Client: My target is ClpS, the ATP-dependent Clp protease adapter protein from Corynebacterium efficiens. The site is a face of strands with an adjoining helix and loops, and the binder is a nanobody, numbered sequentially along its chain.

Target: MCSSPSAPTAEPDVEMDVHTVSSENLPWLCIVWDDPVNLMSYVTYVFQTVLGYSRKRANELMMQVHTEGKAVVSSGEKDKVEGDVKKLHVAGLWATMQQAG

Starting nanobody: EVQLVESGGGLVQAGGSLRLFCAASGFTSSNDVNSWLRQAPGKRREWVALIVSGDIIHYADSVKDRFTISRDNAKNTVSLQMNSLKPEDTAIYFCARQRVTRGSTVGGGYDYWGQGTQVTVSS

Computed backbone of the complex, before any changes:
Amino acid sequence: MCSSPSAPTAEPDVEMDVHTVSSENLPWLCIVWDDPVNLMSYVTYVFQTVLGYSRKRANELMMQVHTEGKAVVSSGEKDKVEGDVKKLHVAGLWATMQQAG
Amino acid sequence: EVQLVESGGGLVQAGGSLRLFCAASGFTSSNDVNSWLRQAPGKRREWVALIVSGDIIHYADSVKDRFTISRDNAKNTVSLQMNSLKPEDTAIYFCARQRVTRGSTVGGGYDYWGQGTQVTVSS
Repeated sequence: MCSSPSAPTAEPDVEMDVHTVSSENLPWLCIVWDDPVNLMSYVTYVFQTVLGYSRKRANELMMQVHTEGKAVVSSGEKDKVEGDVKKLHVAGLWATMQQAG
Repeated sequence: EVQLVESGGGLVQAGGSLRLFCAASGFTSSNDVNSWLRQAPGKRREWVALIVSGDIIHYADSVKDRFTISRDNAKNTVSLQMNSLKPEDTAIYFCARQRVTRGSTVGGGYDYWGQGTQVTVSS
């Protein structure tokens, strides 16, 4: 007699793996990606005006976008980061969000 | 391929301090998420702190104001300064690194893990 699997493997959404961390307290990250359409000076301007960085820090982040293809430009609660992504999209930048962890 | 090696763990009295180090080898990016996590016996692994670049830093509430994460880009090293240690901080501490990717929104997990270093805080 072949025993059937006694239960489907449809586990609840609870994480049971010791290598898995609870995601509900982890911050979200806003990422801007390199986009050859936008001038470097414009990207710096957007980081200053949309995200509130000093010119020096905005330029450092723009250089990360240029040299590494991307930069993490803001972080925090999901709603805050969703708002930052939307503002960056309105400004014509390529932005995504990702939860840390 | 990235390899992570933790060091600096040990035994310390409650109220004391330890500094953990995570050395990375292989290709890394300043945009990688660098995290410390810990796991006490019989408990889930919990996130402790993270740093992305030099100025995006977050802490779990349980360690906020006692622990400080920092990064030395020249040495490719992430540190965790742990002050005012409590017995509840006893755990294996892991450093982990997550690549920033397009399209990932929830629970992508960490791409690289160290082996862990034991921290034991005696009362």

Consultant: The structures and binding effects here are all computed, so they would need confirming by experiment. Each mutant is compared with the working design, meaning the best so far.

Client: True or false: R99L and the starting nanobody are predicted to bind about equally?

Consultant: True, so the working design stays. This CDR3 position hydrogen-bonds to target Q98 through its backbone, which leucine does just as arginine does, probably explaining the tolerance. Binder R45 loses contact with target V18 at no evident cost.

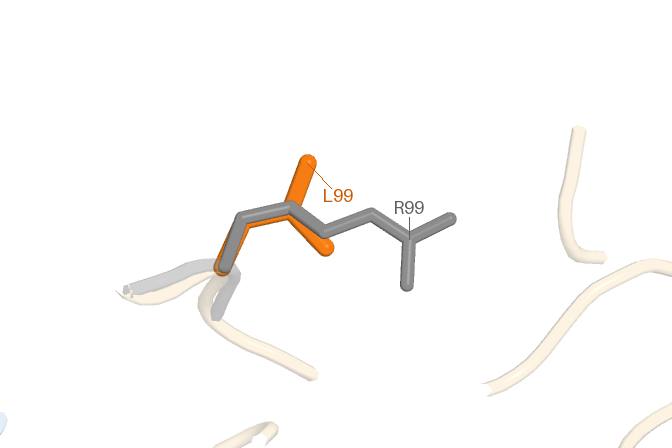
R99L is shown with the old side chain gray and the new one orange; target residues, blue in other close-ups, are too distant to appear. Only one of the repeated predictions is pictured each time, with dashes for its possible hydrogen bonds; some don't hold up in repeat predictions, and the text doesn't count them.

Client: Might N31E/G108Q be expected to bind more poorly?

Consultant: Yes, poorer binding is expected, and the pair is dropped. In CDR1, N31 hydrogen-bonds to target E68 and to the backbone of target K70 and V72. Glutamate keeps only the V72 bond, and binder S29 and S30 also lose their bonds to E68, suggesting repulsion between the acids. Binder Q108 only grazes the target, but its share cannot be separated.

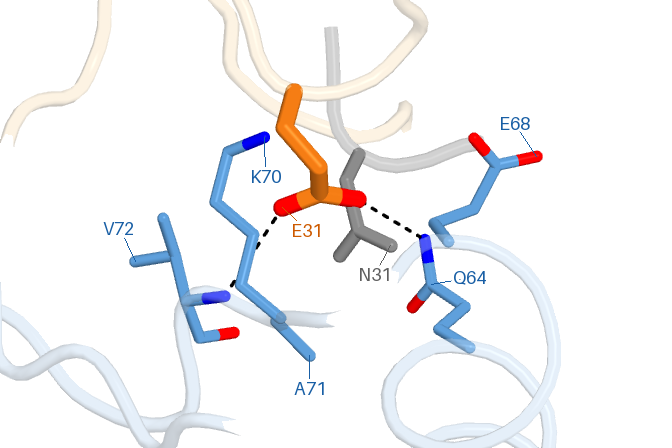
N31E is shown with target Q64, E68, K70, A71 and V72.

Client: Can V100I/Y110F be regarded as beneficial for predicted binding?

Consultant: Yes, the predicted gain is large, and this becomes the working design. In CDR3, isoleucine keeps valine's contacts with target I31, W33 and K70 and also reaches target Q98, so its extra carbon may fill this largely hydrophobic patch better. Binder F110 rests against target G101 as tyrosine does. Either mutation, or both, could be responsible.

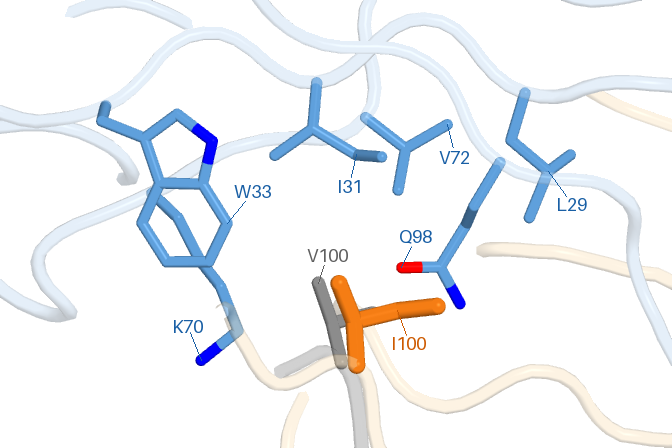
V100I is shown with target I31, W33, K70 and Q98.

Client: What is the expected affinity change for D55E/S104G?

Consultant: None to speak of, so neither is kept. Both acids at CDR2 position 55 form a salt bridge with target R57. The longer glutamate also lies against that arginine but approaches the like charge of target E60, and these effects may cancel. Binder position 104 has little contact either way.

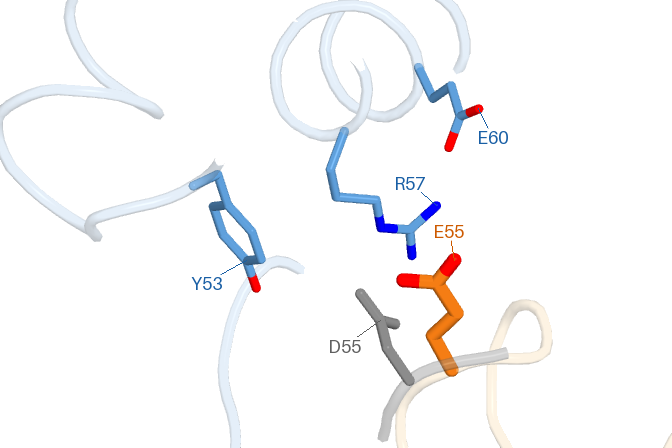
D55E is shown with target Y53, R57 and E60.

Client: Is N31W likely to gain or lose affinity?

Consultant: It is predicted to lose affinity, so asparagine stays. Tryptophan leans on target E68 but gives up the hydrogen bonds to that residue and to the backbone of target K70 and V72, and the nanobody shifts. This single mutation suggests that the strand edge suits a small polar side chain.

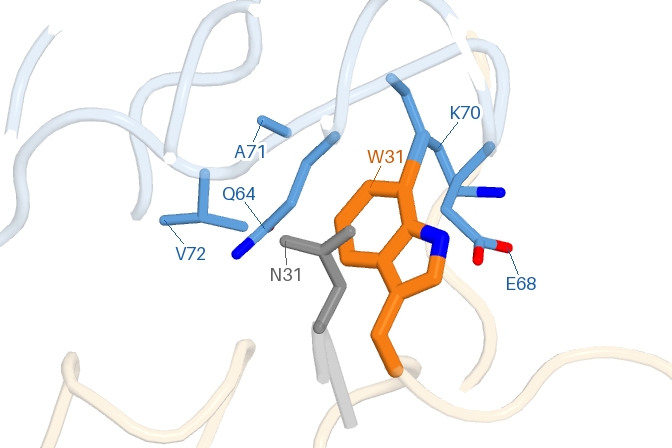
N31W is shown with target Q64, E68, K70, A71 and V72.

Client: Is S30T/G107N deleterious to modelled binding?

Consultant: Yes, it is, and the pair is set aside. Binder T30 keeps serine's hydrogen bond to target E68 and adds a backbone one, while binder N107 just brushes target G101. However, binder N31 loses its bond to target V72, and binder I100 its contact with target Q98. Those losses may outweigh the gains, though neither mutation can be blamed alone.

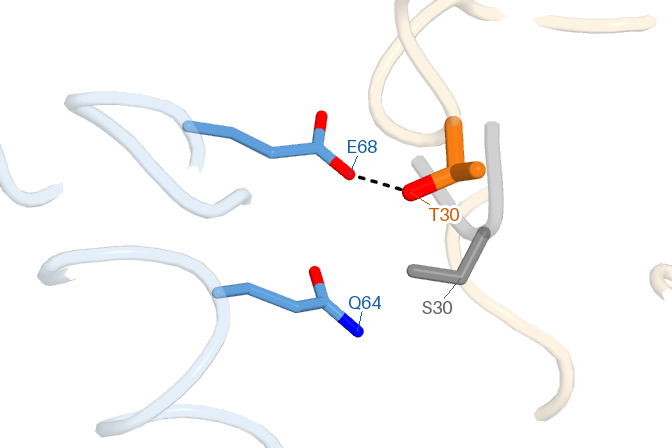
S30T is shown with target Q64 and E68.

Client: True or false: H58W/T101F and the working design are predicted to bind about equally?

Consultant: False; the mutant is predicted to bind worse and is not kept. In CDR2, H58 sits against target P27 and S75 and hydrogen-bonds to S75. Tryptophan retains these contacts and reaches target H19, T20, V21 and G76, while binder F101 makes a backbone bond to target Q98. But the pose shifts and binder W47 leaves target P27, so the added bulk may disturb the wider fit.

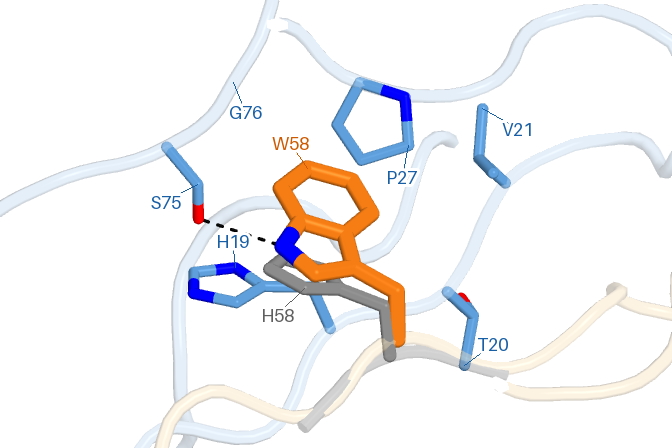
H58W is shown with target H19, T20, V21, P27, S75 and G76, with the old binder laid onto the new pose.

Client: Might V52F be expected to bind more poorly?

Consultant: Yes, far poorer binding is expected, so valine stays. This CDR2 residue nestles against target V72. With phenylalanine, the nanobody cannot be placed reliably, leaving no new contacts to interpret. A reasonable inference is that the ring is too large for the space.

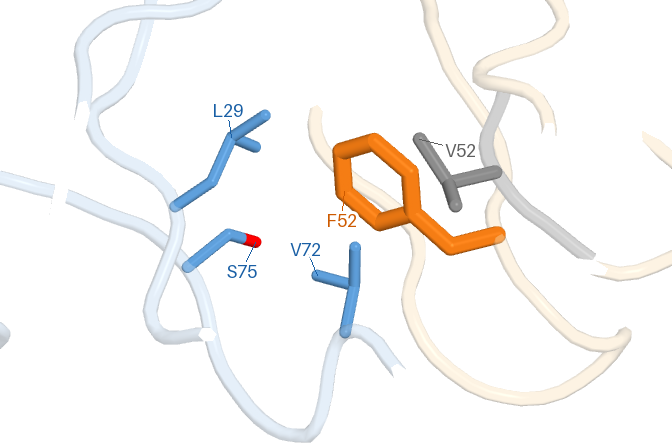
V52F is shown with target L29, V72 and S75.

Client: Can V33P/I56M be regarded as beneficial?

Consultant: Yes, predicted binding improves, and both join the working design. In CDR2, I56 touches only target V72, whereas the longer, flexible methionine extends along V72, V73 and S74. Binder position 33 has only marginal contact before and after, though proline could shape CDR1. Binder N31 also trades some strand contacts for target Q64. The methionine's reach is a plausible explanation, but the pair does not isolate it.

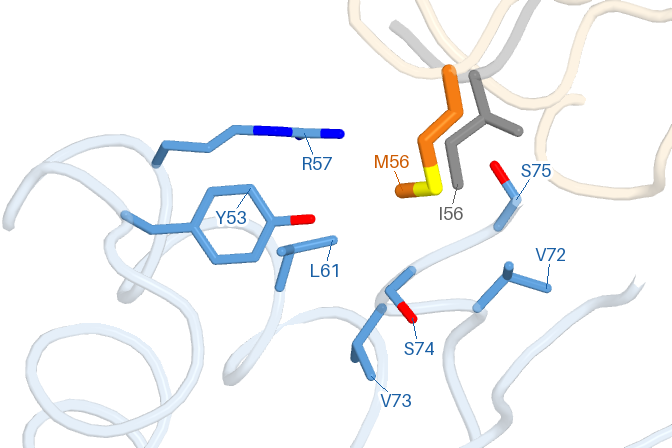
I56M is shown with target R57, L61, V72, V73 and S74.

Client: What affinity change is expected for D32G?

Consultant: Essentially none, and the working design keeps aspartate. Binder D32 only skims target K70, and glycine makes no lasting contact, so there seems to be little to lose.

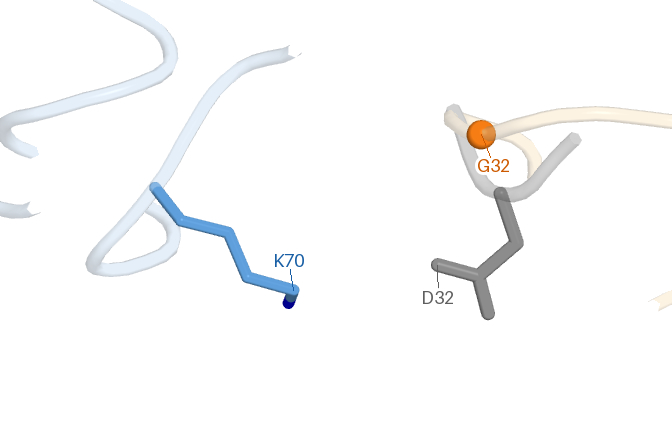
D32G is shown with target K70.

Client: Is N31Y/M56G likely to gain or lose affinity?

Consultant: A loss is predicted, so both are discarded. Binder N31 touches target Q64 and bonds to target E68, while tyrosine finds no stable partner. Glycine at binder position 56 removes the packing along target V72 to S74. Binder S53 and G54 gain bonds to the backbone of target V72, apparently too little to compensate. Either mutation could account for the decline.

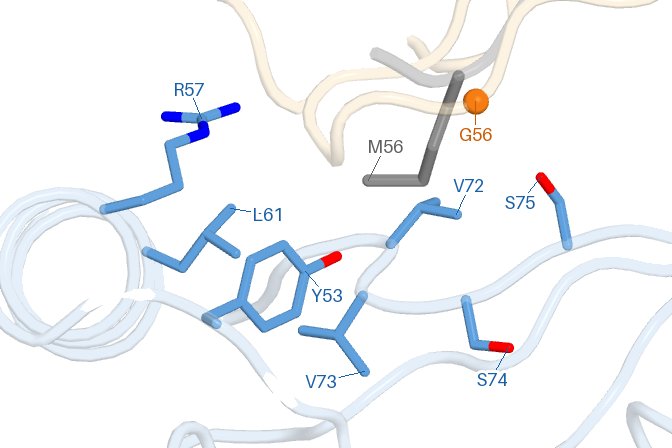
M56G is shown with target V72, V73, S74 and S75.

Client: Is G109K/F110L deleterious to computed binding?

Consultant: Yes, it is, and the working design stands. In CDR3, G109 makes a backbone-to-backbone hydrogen bond with target G101, which lysine loses. Binder F110 spans target V21 and G101, whereas leucine reaches only G101. Glycine's backbone freedom, the ring's breadth or both may matter at this end of the target chain.

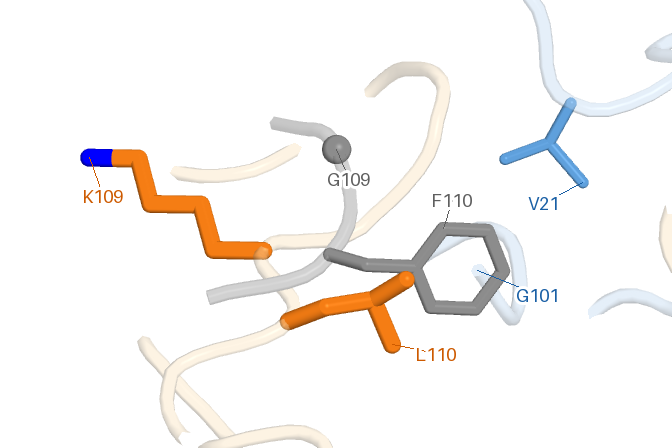
G109K/F110L is shown with target V21 and G101.

Client: True or false: H58I leaves predicted binding about the same?

Consultant: False; predicted binding is far worse, so histidine stays. Isoleucine still touches target P27 and S75 but cannot hydrogen-bond to S75 through its side chain, and binder L50 loses contact with P27. That bond probably matters, though the tryptophan mutant keeps it and still falls behind, hinting that size counts too.

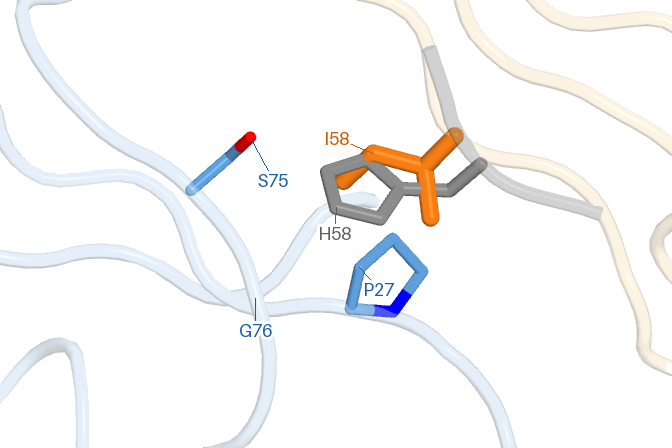
H58I is shown with target P27, S75 and G76.

Client: Might S53D be expected to bind more poorly?

Consultant: No; it is expected to bind better, and it enters the working design. In CDR2, serine's hydrogen bond to target R57 becomes a salt bridge with added packing. With binder D55 close by, the arginine now has two acidic partners, the likely source of the gain. Binder N31 also regains its bond to the backbone of target V72 while giving up the one to target E68.

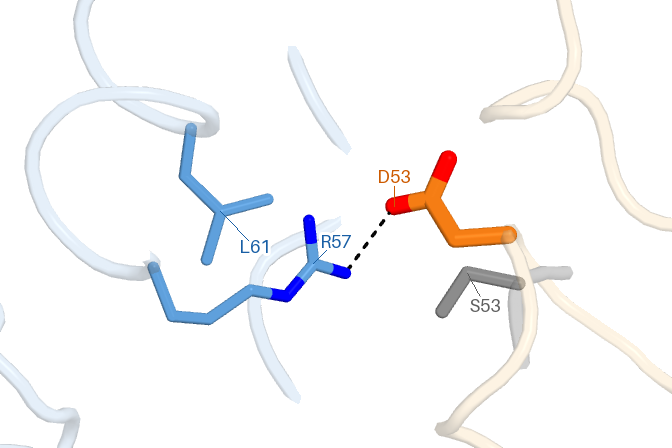
S53D is shown with target R57 and L61.

Client: Can M56I/F110Y be regarded as beneficial?

Consultant: No, it is strongly detrimental to predicted binding and is rejected. Both mutations restore starting residues. Isoleucine keeps target V72 but loses V73 and S74, and binder N31 moves from target A71 and V72 toward K70. Tyrosine touches target V21 and G101 just as phenylalanine does. The contacts therefore point toward binder position 56, but a cost from tyrosine's hydroxyl cannot be excluded.

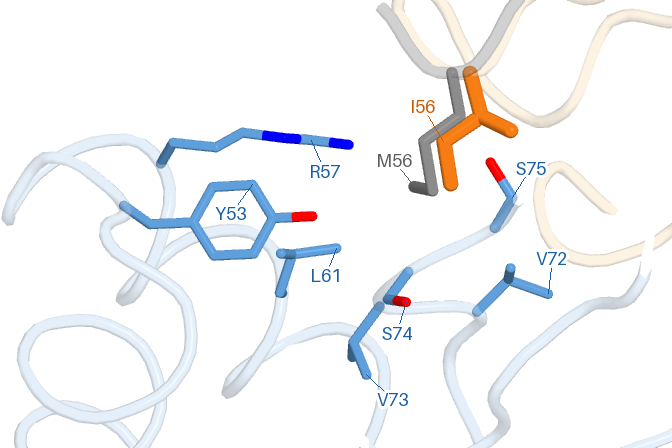
M56I is shown with target R57, L61, V72, V73 and S74.

Client: What is the expected affinity change for S29L?

Consultant: A decrease, so serine stays. In this working design, S29 hydrogen-bonds to target Q64, whereas leucine holds no contact. Binder N31 loses its bond to target V72, and a new salt bridge between binder D32 and target K70 apparently does not compensate. The small polar serine may help position CDR1.

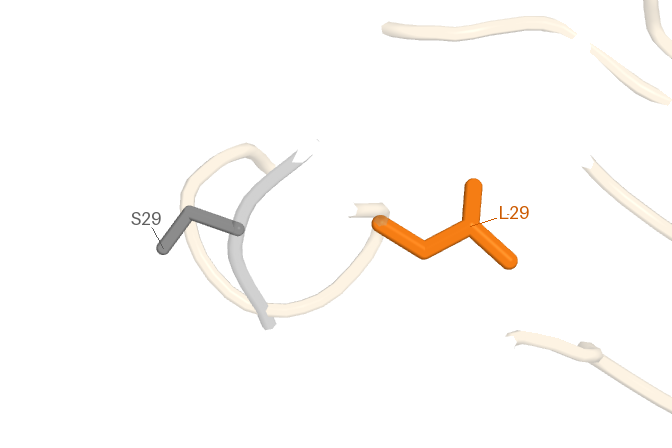
S29L is shown with the old binder laid onto the new pose and no target residue near enough to draw.

Client: Which design is best overall?

Consultant: It carries V33P/S53D/I56M/V100I/Y110F and is predicted to bind far better than the start, with a confidently modelled interface.

Final nanobody: EVQLVESGGGLVQAGGSLRLFCAASGFTSSNDPNSWLRQAPGKRREWVALIVDGDMIHYADSVKDRFTISRDNAKNTVSLQMNSLKPEDTAIYFCARQRITRGSTVGGGFDYWGQGTQVTVSS

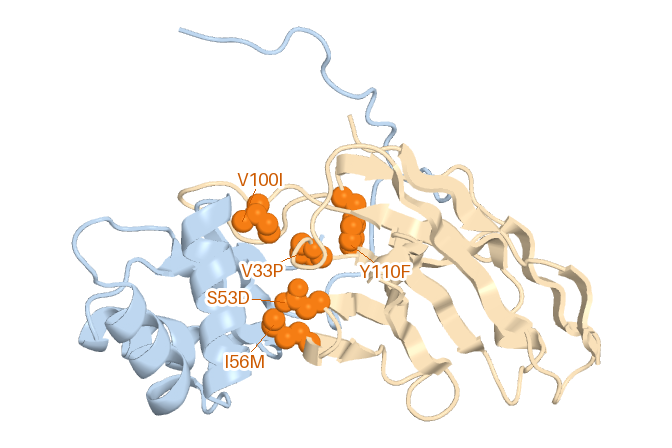
The whole final complex is shown with the target pale blue, the binder pale orange and the side chains that differ from the start as orange spheres.

Client: What does this target want from a binder?

Consultant: In CDR2, the predictions favor acids at 53 and 55 facing target R57, a compact valine at 52 against target V72, methionine at 56 along that strand, and histidine at 58 bonding to target S75. In CDR1, they favor small polar residues: S29 by target Q64 and N31 at the strand edge.

In CDR3, they favor isoleucine at 100 against target I31 and W33, glycine at 109 for backbone bonding, and phenylalanine at 110 across target V21 and G101. These preferences, like those for binder M56 and P33, rest on paired mutations. Binder W47 on target P27 and binder R102 on target W33 and W94 also contribute contacts, but no mutant probes them.

The predictions argue against bulky rings at binder positions 31, 52 and probably 58, an acid at 31, shortening 56, and replacing the hydrogen-bonding side chains at 29 or 58 with purely hydrophobic ones.